# Interface mutations in a nanobody designed against initiation factor IF-1

The starting design is a nanobody modelled with its three CDRs and part of its framework against translation initiation factor IF-1 of Porphyromonas gingivalis.

Starting nanobody: QVQLQESGGGLVQPGGSLRLSCAASGFTSDLYLMNWVRQAPGEGREWVSSIVLINGNIYYADSVKGRFTIARDNVKNTLYLLMDSLKSDDTAVYYCARQKIRISSRGRPSSSWGQGTQVTVSS

Target: MSKQTAIEQDGVILEALSNAMFKVELQNGHVITAHISGKMRMHYIKILPGDKVKVEMSPYDLTKGRISFRYK

The two are predicted to dock like this:
Amino acid sequence: MSKQTAIEQDGVILEALSNAMFKVELQNGHVITAHISGKMRMHYIKILPGDKVKVEMSPYDLTKGRISFRYK
Amino acid sequence: QVQLQESGGGLVQPGGSLRLSCAASGFTSDLYLMNWVRQAPGEGREWVSSIVLINGNIYYADSVKGRFTIARDNVKNTLYLLMDSLKSDDTAVYYCARQKIRISSRGRPSSSWGQGTQVTVSS
Repeated sequence: MSKQTAIEQDGVILEALSNAMFKVELQNGHVITAHISGKMRMHYIKILPGDKVKVEMSPYDLTKGRISFRYK
Repeated sequence: QVQLQESGGGLVQPGGSLRLSCAASGFTSDLYLMNWVRQAPGEGREWVSSIVLINGNIYYADSVKGRFTIARDNVKNTLYLLMDSLKSDDTAVYYCARQKIRISSRGRPSSSWGQGTQVTVSS
């Protein structure tokens, strides 16, 4: 469980691309591809366009991310 | 409490160049993601470029690659955007944004934005 140097950004889901993959517009206008976390998948969290999410990103690759939370 | 102030915008002809500056107060660590973001009237935000300060990795939007360069001056705590080969499509207000890199996953991410500087490319 090594998540100590992650960049976290809020974003909005633009569209579903495939199972577990989504196009997300981050707060800075950057559009990236992100997967939902395994934890969210295990809890059957549905992600729809327009949902507000938190995305975790590696400081070594800002083109991809992991959706770790869906805000209400 | 951080303040970001952009400057260097102006009116230029197509093919011209500008250097935008973003002065950051309280900027003392490499735990930030720095961004340039632009917005034309009636349009959404368009991400332009980012630099990850901890490792120096730089990213550009496809629309500006090869024409724009992001750079920083750690002594002056200043972020730059060097814009060459400017086109009318580059007309926008340019914002500097700073986001703190979080060590843990607690709470919402935080970010700071400047007031913006206008860039107008007129034919």

Numbering is sequential along each chain and follows no antibody scheme. CDR3 runs along the target's N-terminal segment, from Gln4 to Asp10. CDR1 and CDR2 meet the target loop from Pro59 to Thr63, while framework residues surround target Asn28. All structures and changes in binding described here come from computation, and none has been measured.

## CDR3 and the neighbouring loops

The first variant combines Ile54Leu and Ser105Gly. Binder Ile54 grazes target Pro59, and the backbone of binder Ser105 hydrogen-bonds to target Lys54. Predicted affinity is higher, and this variant becomes the current lead. The leucine lightly touches target Pro59 and Tyr60, while the glycine backbone bonds to target Glu8. Glycine's flexibility may let CDR3 settle differently, although either mutation could be responsible.

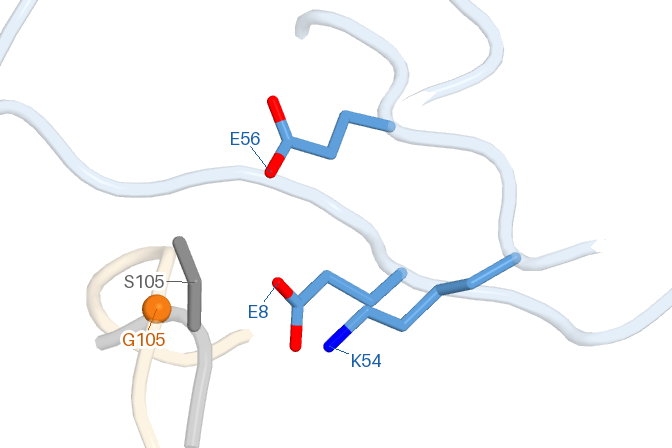
Ser105Gly near target Glu8, Lys54 and Glu56, with the old residue gray, the new one orange and the target blue. Each close-up shows one of several predicted models, with close polar atoms joined by dashes; the text goes by what most predictions agree on, which may be fewer bonds.

Leu33Ile and Ile101Leu alter two residues that rest on target Ile7, the former also on Leu62. The calculation strongly disfavors the pair. No reliable pose emerges; since size and hydrophobicity are conserved, side-chain branching probably matters at one or both sites.

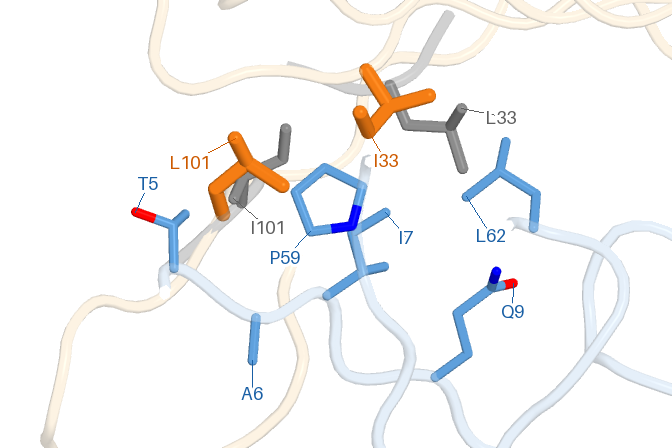
Ile101Leu and Leu33Ile with target Thr5, Ala6, Ile7, Gln9, Pro59 and Leu62.

Next come Gln99Asp and Ile103Tyr. The glutamine bonds to the backbone of target Glu8 and lies against Gln9, while the isoleucine skims target Lys3, Gln4 and Thr5. Predicted affinity is much higher, and both mutations join the current lead. The aspartate hydrogen-bonds to target Gln9, and the tyrosine packs against the stretch that isoleucine only skimmed. Binder Arg45 and Trp47 also gain interactions with target Asn28. A short hydrogen-bond acceptor and a broad ring plausibly suit this polar surface, though their contributions are not separated.

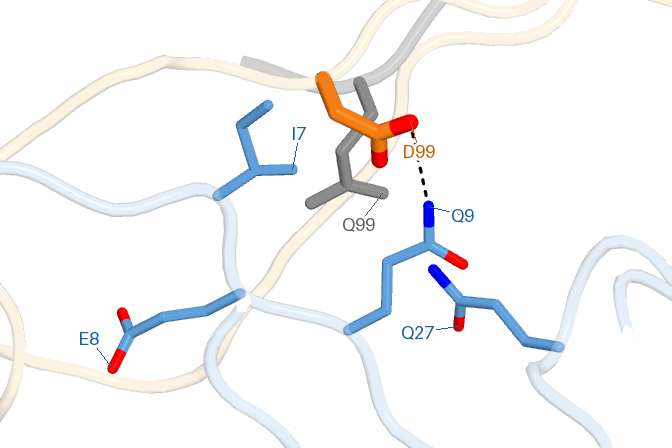
Gln99Asp with target Ile7, Glu8, Gln9 and Gln27.

Leu54Asp changes a residue now resting on target Pro59, and Tyr103Ile removes the ring from target Lys3 to Thr5. This variant is strongly disfavored. The aspartate finds no stable partner, the isoleucine packs only against target Gln4, and binder Tyr59 and Ser111 lose hydrogen bonds. Poorer packing in either loop could explain the decline.

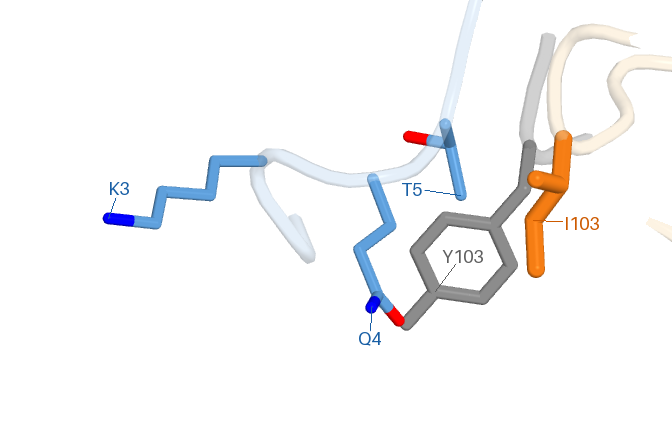
Tyr103Ile with target Lys3, Gln4 and Thr5.

Tyr103Ser removes the same ring, while Ser104Lys replaces a serine hydrogen-bonded to target Glu56. Predicted affinity is essentially unchanged, so the current lead stays. Binder Ser103 makes little contact, and binder Arg102 loses its salt bridge. The lysine, however, pairs with target Glu56, bonds to the backbone of target Lys3 and Gln4, and lies along Gln4 to Ala6. These gains may offset the losses, despite the like charge of target Arg66 nearby.

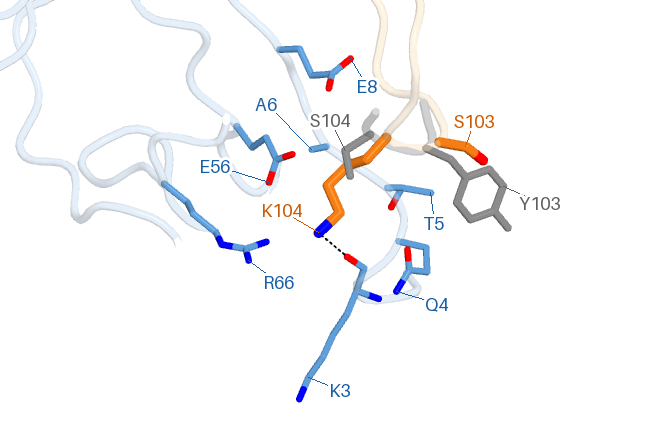
Ser104Lys and Tyr103Ser with target Lys3, Gln4, Thr5, Ala6, Glu8, Glu56 and Arg66.

## The patch around target Leu62

Leu33Arg replaces the leucine on target Ile7 and Leu62, and Arg108Lys replaces an arginine that pairs with target Asp10 and leans on Tyr71. Predicted affinity is far lower. The complex cannot be modelled with confidence, but a charge forced into a hydrophobic patch is a plausible cause.

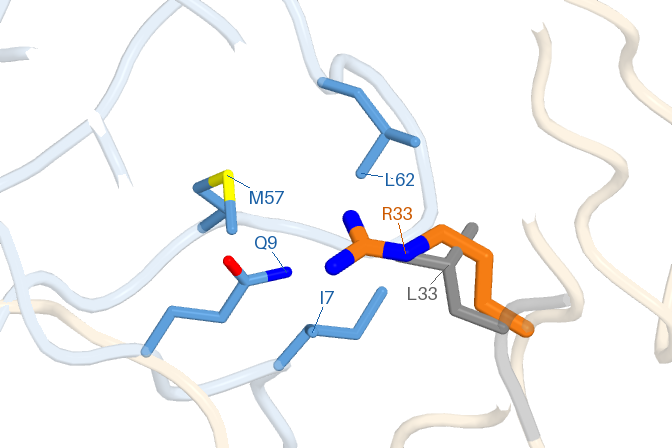
Leu33Arg, laid onto the earlier design's pose, with target Ile7, Gln9, Met57 and Leu62.

In Val52Lys with Asp99Ile, the original valine sits on target Pro59 and Leu62, and the aspartate bonds to target Gln9. The calculation disfavors this variant by a wide margin. The nanobody adopts a different pose, with the lysine paired to target Glu25 and the isoleucine on target Leu62. Reversing the polarity of both sites probably makes the original arrangement a poor match.

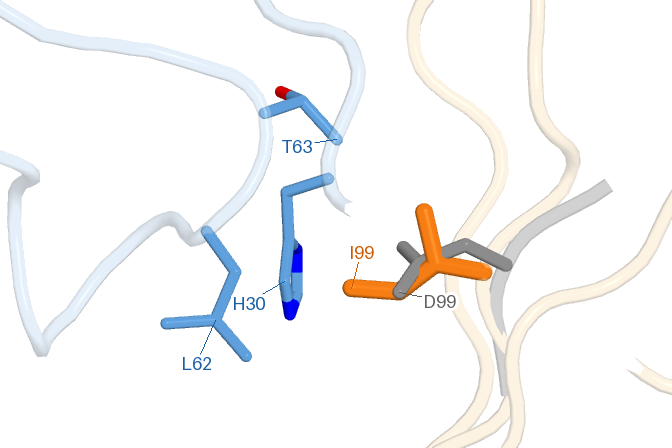
Asp99Ile, with the old binder laid onto the new pose, near target His30, Leu62 and Thr63.

Val52Tyr enlarges that valine, and Tyr59Ile replaces a ring that covers target Leu62 and Thr63 and bonds to the Leu62 backbone. The result is much lower predicted affinity. The new tyrosine contacts target Ile7 and Pro59, while the isoleucine retains only packing on target Leu62. Framework interactions with target Asn28 are also lost, suggesting that the reshaped CDR2 disturbs how the nanobody sits.

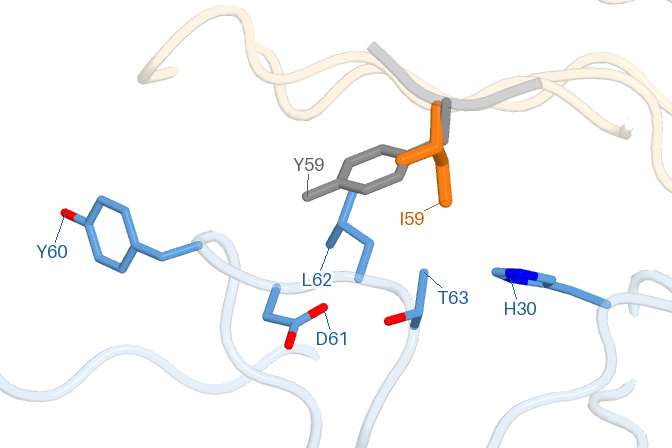
Tyr59Ile with target His30, Tyr60, Asp61, Leu62 and Thr63.

Leu33Tyr revisits the contact with target Ile7 and Leu62, alongside Ser111Gln at a serine bonded to target Gln27. The pair is heavily disfavored. The tyrosine keeps the leucine's partners and the glutamine bonds to target Gln9 instead, but packing is lost at target Asn28 and Glu56. The larger side chains may hold neighbouring surfaces apart.

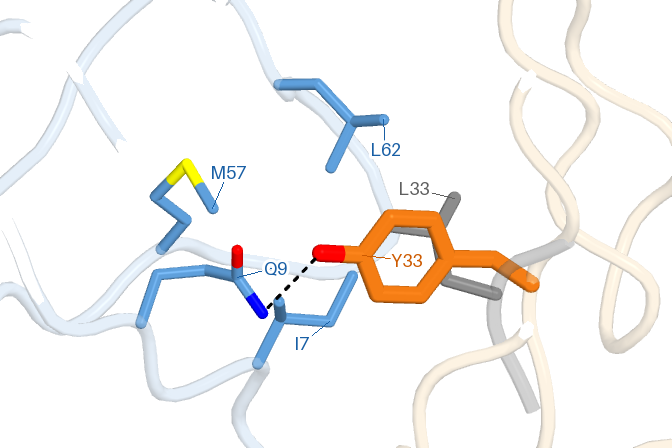
Leu33Tyr with target Ile7, Gln9, Met57 and Leu62.

## Polar contacts of CDR3 and CDR2

Arg102Ser alters a residue that forms a salt bridge with target Glu8 and a main-chain hydrogen bond with Ala6; Tyr103Ile again takes the ring off target Lys3 to Thr5. Predicted affinity falls sharply. The main-chain bond survives, but the salt bridge goes, the isoleucine makes only glancing contact, and binder Ser104 leaves target Glu56. This stretch of CDR3 appears to need support from its side chains.

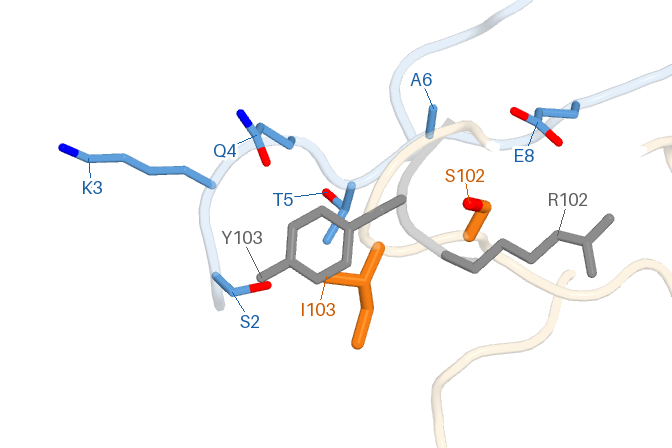
Arg102Ser and Tyr103Ile with target Ser2 to Ala6 and Glu8.

Asn55Phe and Asp99Asn replace residues hydrogen-bonded to the target's Pro59 backbone and Gln9, respectively. Here predicted affinity is much lower. The phenylalanine lies against target Pro59 and Tyr60, and the asparagine against target Gln9, but neither hydrogen bond remains. Added nonpolar contact seemingly fails to compensate.

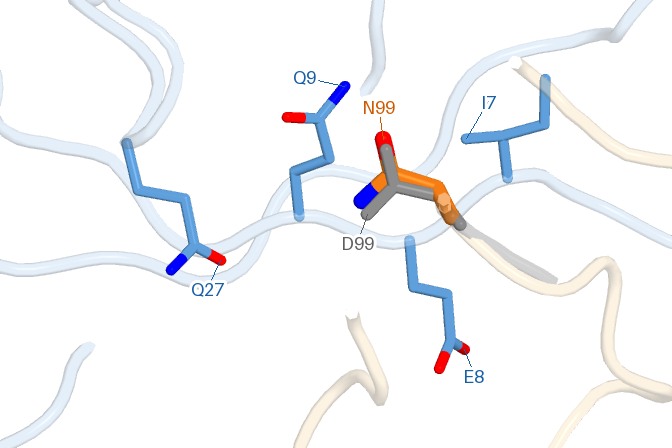
Asp99Asn with target Ile7, Glu8, Gln9 and Gln27.

Ser104Arg and Ser111Arg lengthen the side chains bonded to target Glu56 and Gln27. The calculation strongly disfavors them and gives no dependable pose. Crowding is possible, though lysine was accommodated at binder position 104 beside Ser103, so length or positive charge there is not a sufficient explanation.

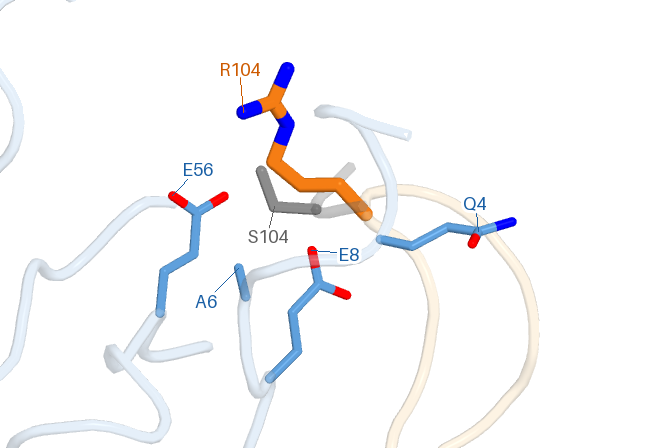
Ser104Arg with target Gln4, Ala6, Glu8 and Glu56.

Tyr59Ile, at the contact with target Leu62 and Thr63, now accompanies Gly107Glu, at a glycine that grazes target Lys54. Predicted affinity is far below that of the current lead. The isoleucine loses the bond to the target backbone, and the glutamate merely brushes the like-charged target Glu8. Framework contacts around target Asn28 rearrange. Similar losses in both Ile59 variants suggest a role for the binder's tyrosine without isolating it.

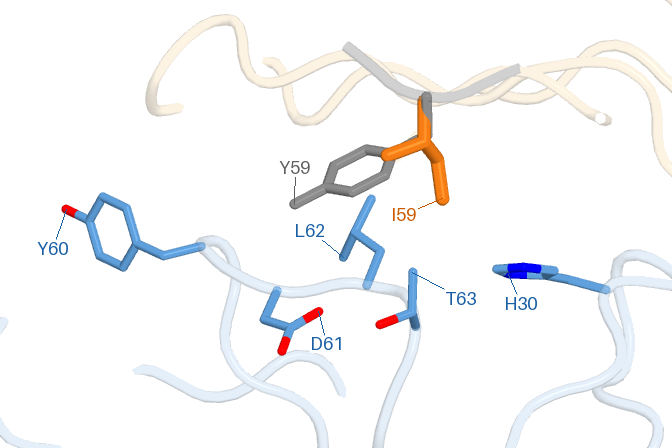
Tyr59Ile beside target His30 and Tyr60 to Thr63.

Asn55Phe and Arg102His change the asparagine bonded to target Pro59 and the arginine paired with target Glu8. This combination is strongly disfavored. Its placement is uncertain, but phenylalanine has no side-chain hydrogen-bond donor, and the shorter, mostly neutral histidine is probably a poor partner for glutamate.

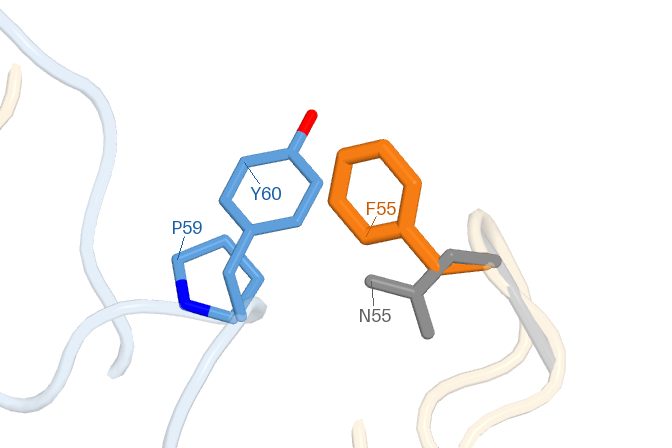
Asn55Phe, laid onto the earlier design's pose, with target Pro59 and Tyr60.

Tyr103Ile, at the contact with target Lys3 to Thr5, is next combined with Arg108Glu, which reverses the charge facing target Asp10. Predicted affinity drops steeply. The glutamate pairs with target Lys54 instead, the isoleucine scarcely reaches target Gln4 and Thr5, and binder Ser104 loses its hydrogen bond. The new salt bridge apparently cannot cover these losses.

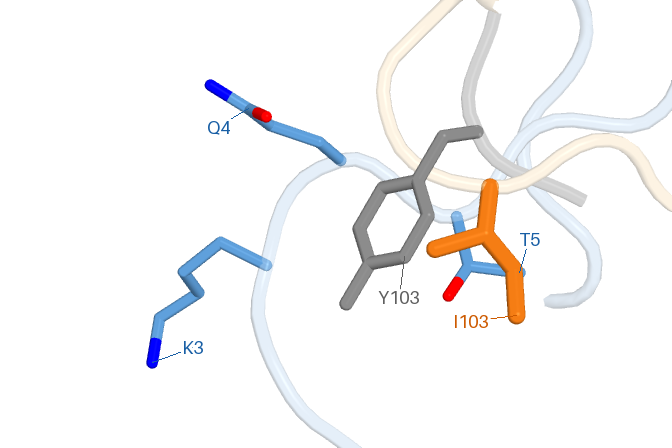
Tyr103Ile beside target Lys3, Gln4 and Thr5.

## The surface around target Ile7 and Pro59

Lys100Phe changes a residue in faint contact with target Ala6 and Ile7, while Arg102Ile replaces the partner of target Ala6 and Glu8. The variant is heavily disfavored, with no trustworthy pose. Removing positive charge near target Glu8 may contribute, in keeping with the other replacements of binder Arg102.

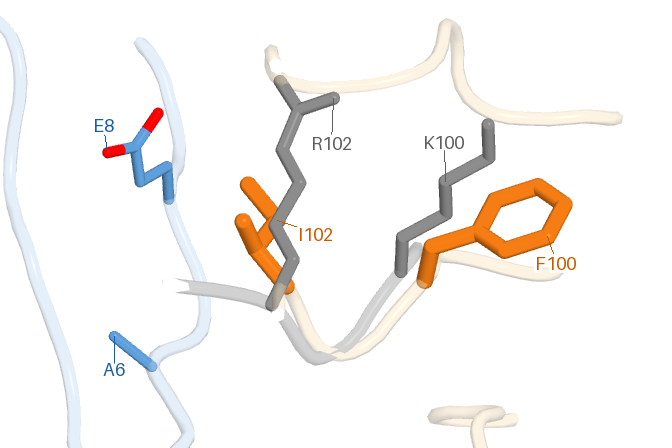
Arg102Ile and Lys100Phe with target Ala6 and Glu8.

Val52Lys and Arg108Pro replace the valine on target Pro59 and Leu62 and the arginine on target Asp10 and Tyr71. Predicted affinity is much lower. New contacts cannot be assigned, but lysine probably suits the nonpolar patch poorly, and proline cannot keep the salt bridge and may distort CDR3.

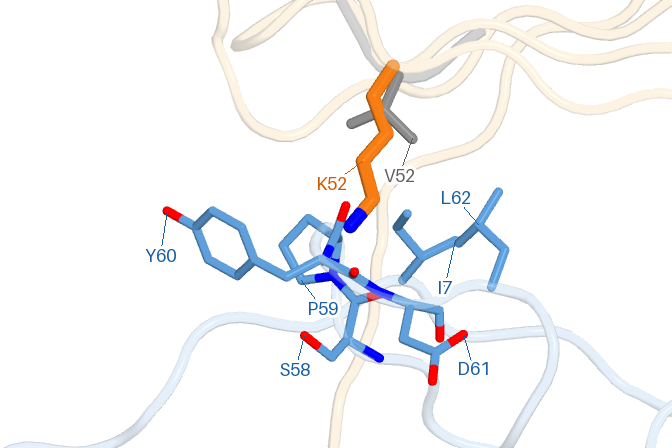
Val52Lys, laid onto the earlier design's pose, with target Ile7 and Ser58 to Leu62.

Val52Tyr and Ile101Leu alter residues that share target Pro59 and also touch target Leu62 and Ile7, respectively. The calculation strongly disfavors the variant and finds no convincing arrangement. Both mutations appeared in earlier disfavored pairs, which suggests a surface sensitive to shape, although neither is tested alone.

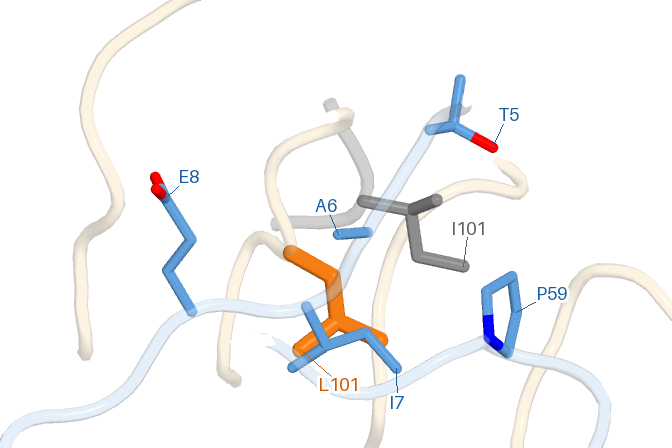
Ile101Leu, laid onto the earlier design's pose, with target Thr5 to Glu8 and Pro59.

## The interface as a whole

The best design overall carries Ile54Leu, Gln99Asp, Ile103Tyr and Ser105Gly. Its predicted affinity is much higher than that of the starting design, and its interface is modelled with moderate confidence.

Final nanobody: QVQLQESGGGLVQPGGSLRLSCAASGFTSDLYLMNWVRQAPGEGREWVSSIVLLNGNIYYADSVKGRFTIARDNVKNTLYLLMDSLKSDDTAVYYCARDKIRYSGRGRPSSSWGQGTQVTVSS

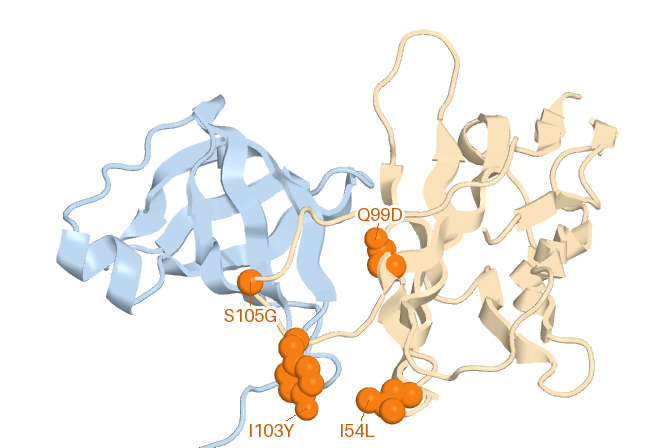
The final complex, with the target pale blue, the binder pale orange and side chains that differ from the start as orange spheres.

The predictions favor a binder that covers target Ile7, Pro59 and Leu62 with aliphatic side chains, here Leu33, Val52, Leu54 and Ile101. Beside them, binder Asn55 and Tyr59 hydrogen-bond to the target backbone, while framework Val37, Arg45, Trp47 and Trp113 enclose target Asn28.

In CDR3, the favored pattern has Asp99 facing target Gln9, Arg102 and Arg108 pairing with target Glu8 and Asp10, and small residues at positions 104, 105 and 111. Binder Tyr103 covers the target's N-terminal segment, although Ser103 with Lys104 is predicted to do about as well.

Because mutations come in pairs, each preference remains an inference. The predictions argue against adding charge or bulk, or changing branching, at the hydrophobic patch, and against giving up the hydrogen bonds and salt bridges around it.